Researcher: The target is a winged helix-turn-helix domain-containing protein from Actinomadura madurae, possibly just one domain of it.

Target sequence: MEYAVLEFLAVNRGRAVSKEELMLSVWGTSRGVSRTLAEHISRLRRKLGDDLIMTQTGYGYLIPAPPGDRATTTQ

Starting minibinder: SKAKKLAIQALLNAIVVNFNARQILKFLKRKGLPGIPEVKRQLREAQKIARILKRIVDKPKKSTLKSAQKLFRRAQRAHRKLRKIRRKVKAAQ

Co-folded model of the target and the binder:
Amino acid sequence: MEYAVLEFLAVNRGRAVSKEELMLSVWGTSRGVSRTLAEHISRLRRKLGDDLIMTQTGYGYLIPAPPGDRATTTQ
Amino acid sequence: SKAKKLAIQALLNAIVVNFNARQILKFLKRKGLPGIPEVKRQLREAQKIARILKRIVDKPKKSTLKSAQKLFRRAQRAHRKLRKIRRKVKAAQ
């Protein structure tokens, strides 16, 4: 489950992903999994660093586009 | 650390390659199209890279920065190859 959350955020790097979209993609439902999502985000931050996954307050989460080539990065 | 940050970015690329390769394989199999071995090679490459990078992220050492740089470039190359294939698959849908 942690890996599935990371995967969805990584595939959508550069775009903020809503909590509902994440829950539907990973669990197939938004019902009753909101706390579980928050737990997985917390575990990912502990493993990968607090600066990888950004919270979009009141909306969801974001992994920023990589800083790579500084200008336009082909994804 | 610099090695850890680079390894995380390479890991994200490997994850994306893994995901896209699985989607492309489903399409190629459904349509009976050629290219499955090439996509499977990129999938295996991404899985191998991810295993190594997870260890680097968990226990980063100074001696692993060069390996992380090399794996990052390999993951970028695999990502670019799959984007080409994905464009062709999308155009065929």

Modeller: Every structure and outcome here is computed rather than measured, with binding judged from a model's score for the interface.

Researcher: The first step is I8W, in the binder's first helix. What happens?

Modeller: Predicted binding is far weaker. Ile8 rests against the target's Leu48 and Leu52, a natural match of aliphatic side chains. With tryptophan, the model cannot place the binder reliably, perhaps because the broad, rigid ring does not fit there. The starting design remains the baseline.

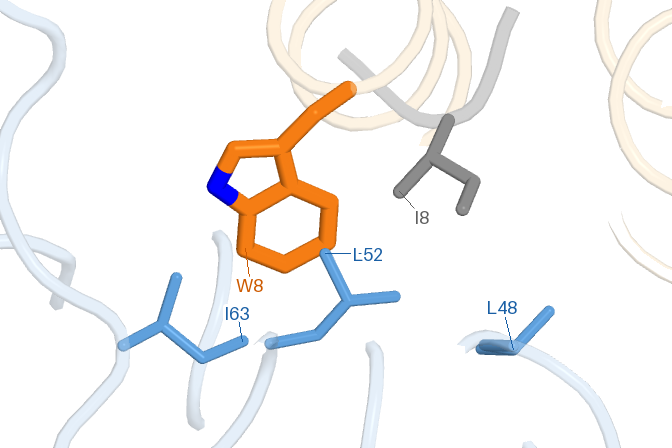
I8W beside target Leu48, Leu52 and Ile63, with the old side chain gray, the new one orange and target residues blue. Only one of the repeated predictions is pictured each time, with dashes for its possible hydrogen bonds; the text counts only contacts that most of the models share.

Researcher: What about K4E together with I8M?

Modeller: The calculation strongly disfavors the pair, and no trustworthy complex emerges. Binder Lys4 only grazes target Lys47, while Ile8 lies against the two target leucines. One substitution reverses a charge and the other swaps a branched side chain for a flexible one, but their effects cannot be separated.

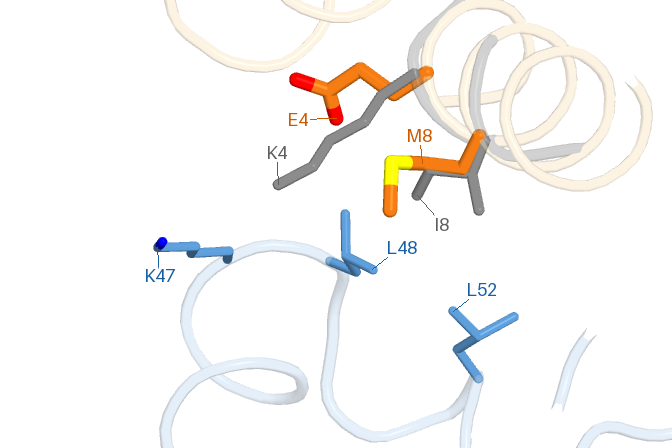
I8M and K4E, laid onto the earlier design's pose, with target Lys47, Leu48 and Leu52.

Researcher: And L12Y with R83Y?

Modeller: That variant is far inferior by the score, again without a dependable binding arrangement. Leu12, in the first helix, nestles among target Leu6, Arg13 and Ile63, whereas Arg83, in the third, has no lasting hold on the target. Crowding by Tyr12 is plausible, though it is not tested alone.

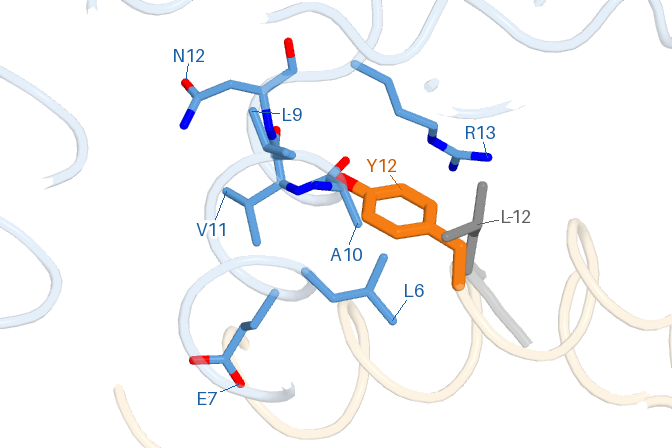
L12Y, laid onto the earlier design's pose, with target Leu6, Glu7, Leu9, Ala10, Val11, Asn12 and Arg13.

Researcher: How does F19H fare, further along the first helix?

Modeller: Predicted binding is essentially unchanged. Phe19 lies across target Glu7 and Val11; the smaller, more polar histidine keeps only Val11, and binder Ile15 loses target Tyr3. The position seems to tolerate a different ring, but the baseline keeps phenylalanine.

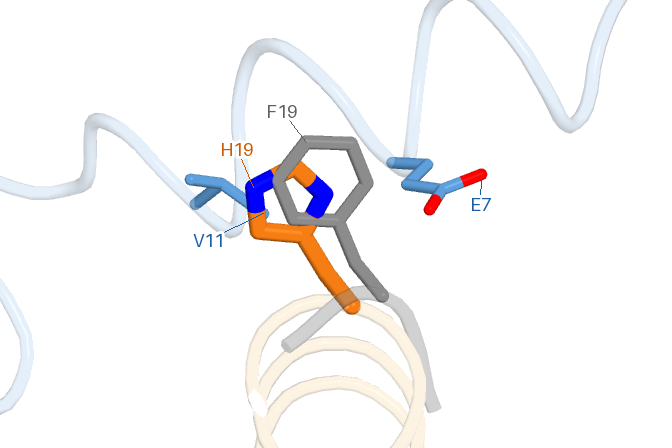
F19H with target Glu7 and Val11.

Researcher: Next are K4Y and N18Q, both in that helix.

Modeller: The modelled interface deteriorates. Tyr4 hydrogen-bonds to the backbone of target Lys47, while Gln18 gives up the faint contact Asn18 has with target Glu7. Binder Lys5 and Lys54 gain salt bridges to target Asp51 and Glu7, and binder Val57 reaches Lys47. However, binder Ile15 leaves target Tyr3 and Leu6, and binder Val16 leaves Ala10. The new contacts apparently do not repay the lost nonpolar packing, and the pair is dropped.

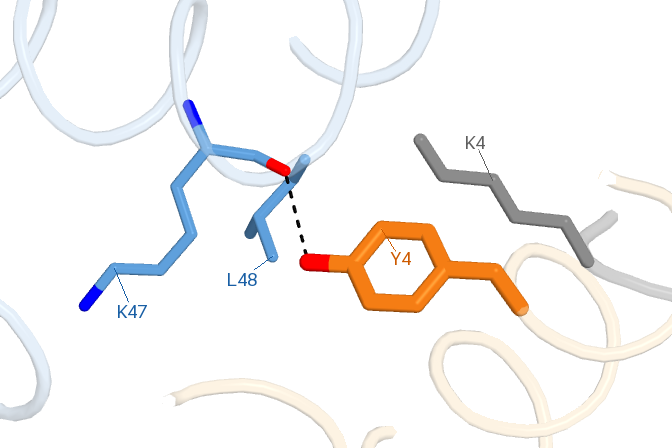
K4Y with target Lys47 and Leu48.

Researcher: What does D58A do in the second helix?

Modeller: It is predicted to stabilize the complex, and it becomes the baseline. Neither aspartate nor alanine holds a persistent target contact at this step, and binder Leu12 even loses target Leu6, so the contacts do not explain the gain. Alanine suits a helix better than aspartate and removes a charge; either might help.

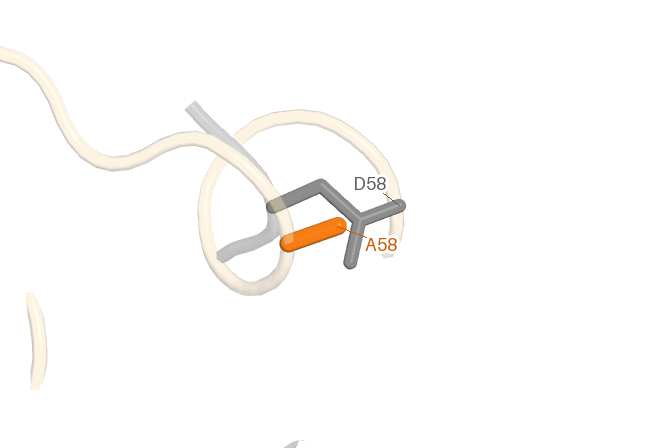
D58A, with no target residue near enough to be drawn.

Researcher: On that baseline, what comes of L12M and K54M?

Modeller: Predicted binding is weaker. Leu12 now sits against target Ala10, Arg13 and Ile63; methionine keeps these and adds Leu52. In the second helix, Lys54 has no regular partner in this baseline, and Met54 just brushes target Leu6 and Leu48. Binder Ile15 gains target Ala10, but binder Val16 loses both Ala10 and Val11. That loss may outweigh the longer reach, and neither substitution is kept.

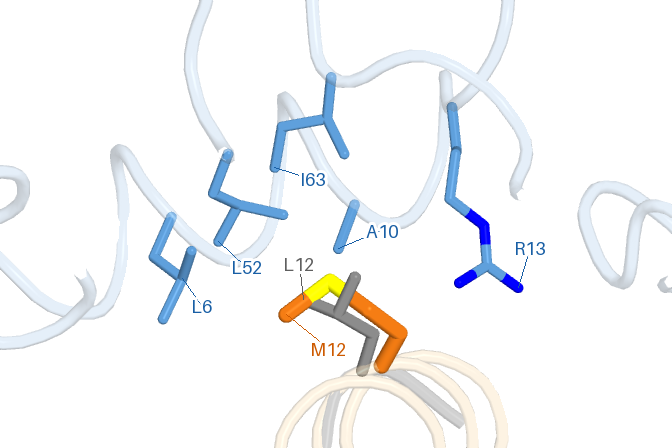
L12M with target Leu6, Ala10, Arg13, Leu52 and Ile63.

Researcher: How about I8M paired with K81A?

Modeller: This is inferior to the baseline by the score. Met8 meets target Leu48 and Leu52 just as isoleucine does, although binder Val16 slips off target Val11. Position 81, in the third helix, engages the target with neither side chain. Methionine can evidently occupy the site, but the cost cannot be assigned to one substitution.

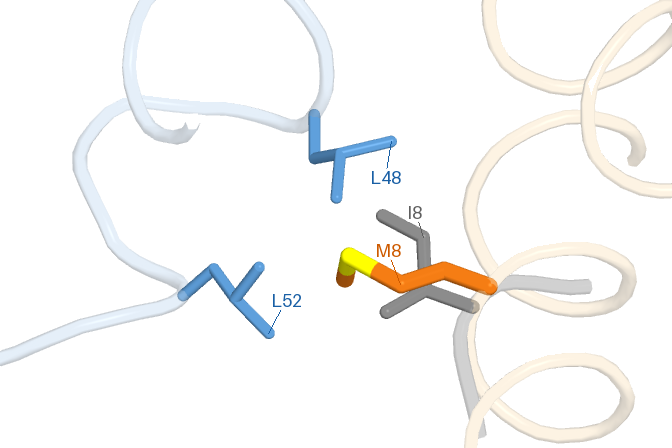
I8M with target Leu48 and Leu52.

Researcher: And A68R, in the third helix?

Modeller: The calculation disfavors it. Neither residue settles against the target. Elsewhere, binder Lys54 picks up target Tyr3 and binder Phe19 loses target Glu7. Any effect is presumably indirect, perhaps from a long, charged side chain altering how the binder's helices sit together.

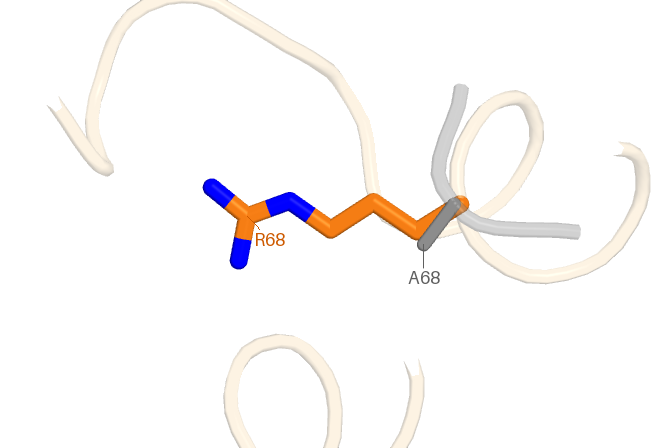
A68R, with no target residue close enough to appear.

Researcher: What is the result of L12E?

Modeller: It is predicted to destabilize the complex severely, leaving no credible placement for the binder. Glutamate might seem a partner for target Arg13, but leucine also covers target Ala10 and Ile63. Burying a carboxylate against those nonpolar groups probably costs more than a salt bridge could return.

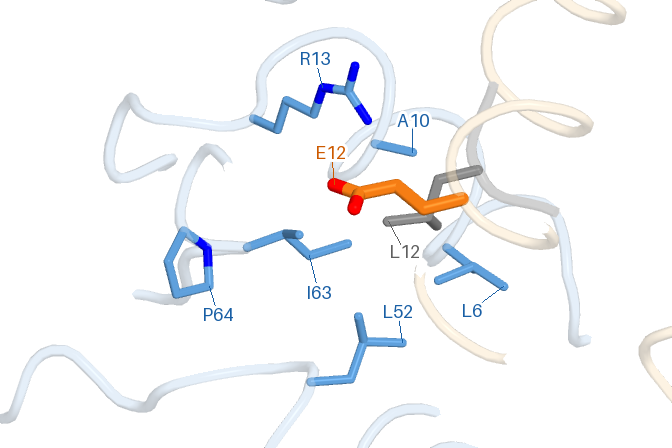
L12E with target Leu6, Ala10, Arg13, Leu52, Ile63 and Pro64.

Researcher: Then come R22W and H79T.

Modeller: The modelled interface deteriorates. Arg22, in the first helix, forms a salt bridge with target Glu7, and tryptophan offers nothing in its place. Position 79, in the third helix, has no stable target contact before or after. Binder Lys54 gains target Tyr3, but the lost charge pair is the likelier influence, though this step does not isolate it.

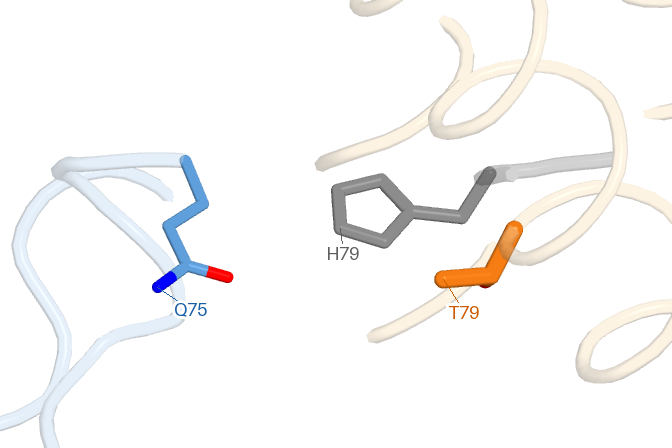
H79T with target Gln75.

Researcher: What about L12F by itself?

Modeller: Predicted binding is much weaker. Phenylalanine touches target Ala10, Arg13 and Ile63, as leucine does, while binder Val16 loses Ala10. Having the same neighbors need not mean fitting as well. Taken with the other variants here, this suggests that the site needs leucine's size and shape as well as its nonpolar character.

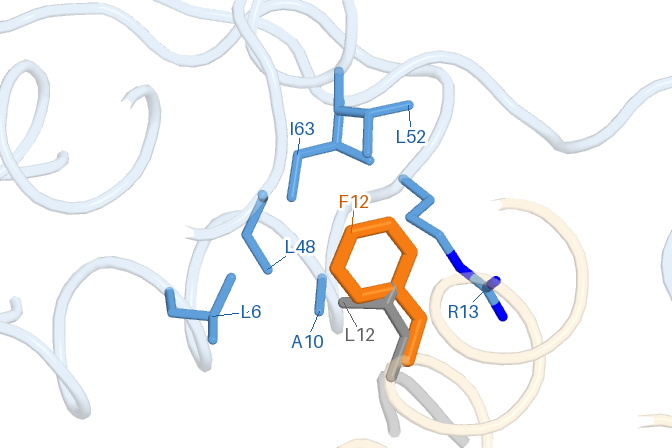
L12F with target Leu6, Ala10, Arg13, Leu48, Leu52 and Ile63.

Researcher: And F19Y?

Modeller: The score is about level with the baseline, which keeps Phe19. Tyrosine preserves the contacts with target Glu7 and Val11, and its hydroxyl brings no evident benefit. Since histidine is tolerated too, this spot probably has room for varied aromatic rings.

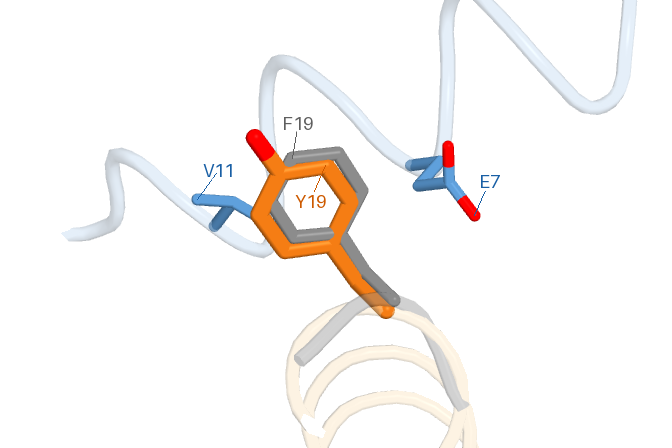
F19Y with target Glu7 and Val11.

Researcher: How does R22E turn out?

Modeller: It is heavily disfavored by the calculation. The salt bridge to target Glu7 disappears, and a negative charge replaces the positive one. Binder Ile15 also loses target Tyr3, and binder Val16 loses Ala10 and Val11, although binder Lys54 gains Tyr3. Repulsion may be loosening the first helix, which would fit the milder decline in the variant with uncharged tryptophan.

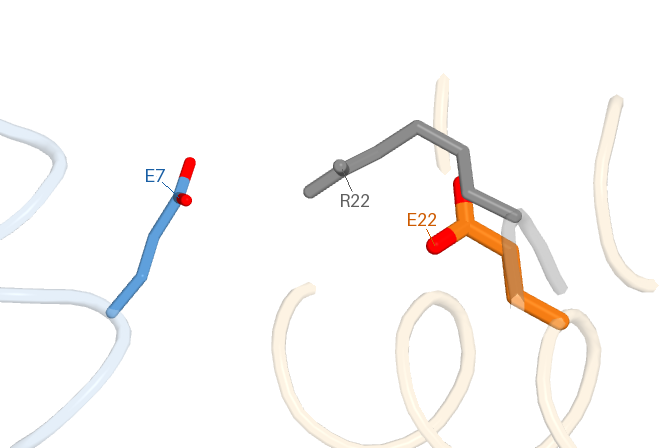
R22E with target Glu7.

Researcher: What happens with P34D and K81A together?

Modeller: Predicted binding is far stronger, and this becomes the baseline. Neither position 34, in a loop, nor position 81 has an enduring target contact before or after, yet the binder settles differently. Its Leu12 regains target Leu6, and its Leu53 and Lys54 meet target Tyr3, while Ile8 lets go of target Leu52. A change in the binder's own shape may bring the second helix into better contact. K81A also appears in an inferior variant, with I8M, but neither substitution is tested alone, so the credit belongs to the pair.

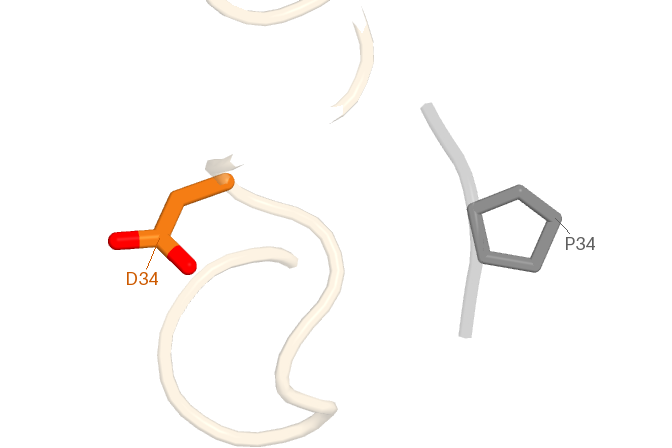
P34D, with the old binder laid onto the new pose and no target residue near enough to be drawn.

Researcher: From there, what do L53A and R83K do?

Modeller: They are predicted to destabilize the complex. Leu53, in the second helix, leans on target Tyr3, which the short alanine no longer reaches; position 83 has no settled partner either way. The binder moves, so that its Ile8 recovers target Leu52, but its Lys5 loses the salt bridge to Asp51 and its Leu12 loses Leu6 and Arg13. Leu53 may help hold the orientation, though R83K could contribute. The baseline stands.

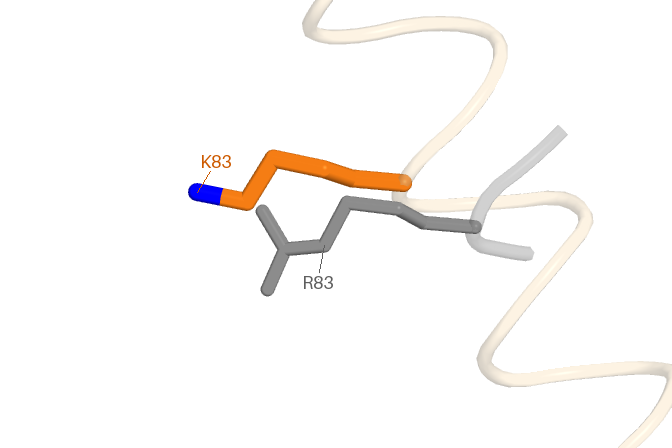
R83K, with the old binder laid onto the new pose and no target residue close enough to show.

Researcher: And R83P alone?

Modeller: It is inferior by the score and is not kept. Neither arginine nor proline binds the target consistently, but nearby binder Arg86 loses its hydrogen bond to the backbone of target Gln75. Proline lacks the amide hydrogen a helix relies on, so it may distort the third helix and displace Arg86.

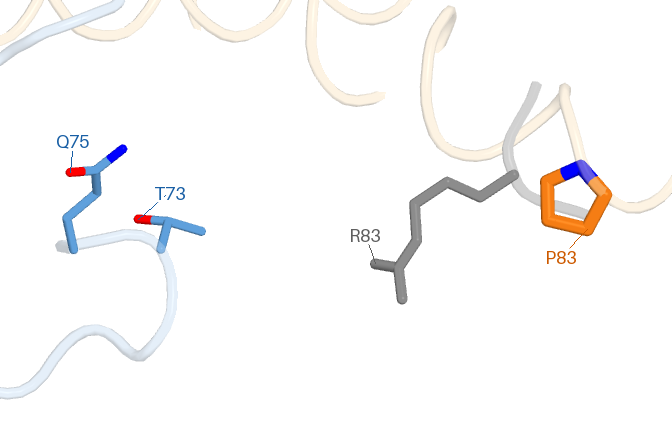
R83P with target Thr73 and Gln75.

Researcher: Which design is best overall?

Modeller: The one carrying D58A, P34D and K81A. It is far superior to the start by the score, and its interface is predicted with confidence.

Final sequence: SKAKKLAIQALLNAIVVNFNARQILKFLKRKGLDGIPEVKRQLREAQKIARILKRIVAKPKKSTLKSAQKLFRRAQRAHRALRKIRRKVKAAQ

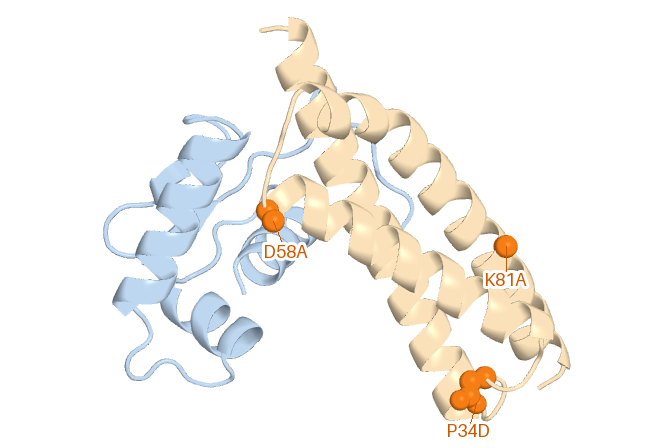
The whole final complex, with the target pale blue, the binder pale orange and the side chains that differ from the start as orange spheres.

Researcher: So what does this target want from a binder?

Modeller: The predictions favor a closely fitted nonpolar face on the first helix. Binder Ile8 meets target Leu48, Leu12 sits among Leu6, Arg13 and Ile63, Ile15 spans Tyr3, Leu6 and Glu7, and Val16 covers Ala10 and Val11. These positions appear to need branched aliphatic side chains, while position 19 accepts phenylalanine, tyrosine or histidine.

Around that face, the model favors a positive charge at binder position 22, opposite target Glu7. Binder Lys5 also pairs with target Asp51, and binder Asn13 hydrogen-bonds to target Arg13.

Binder Leu53, Lys54 and Val57 gather around target Tyr3, where side chains with enough nonpolar reach seem useful. Binder Val57 and Ala58 make backbone hydrogen bonds with target Lys47, and binder Pro60 rests against Lys47 and Leu48. Binder Asn20 and Arg86 engage target Gln75.

The calculations argue against large rings at binder positions 8 and 12, negative charge at 12 or 22, arginine at 68 and proline at 83. They also favor looking beyond the contact face, since the predicted gains come from positions with no steady hold on the target when they are changed.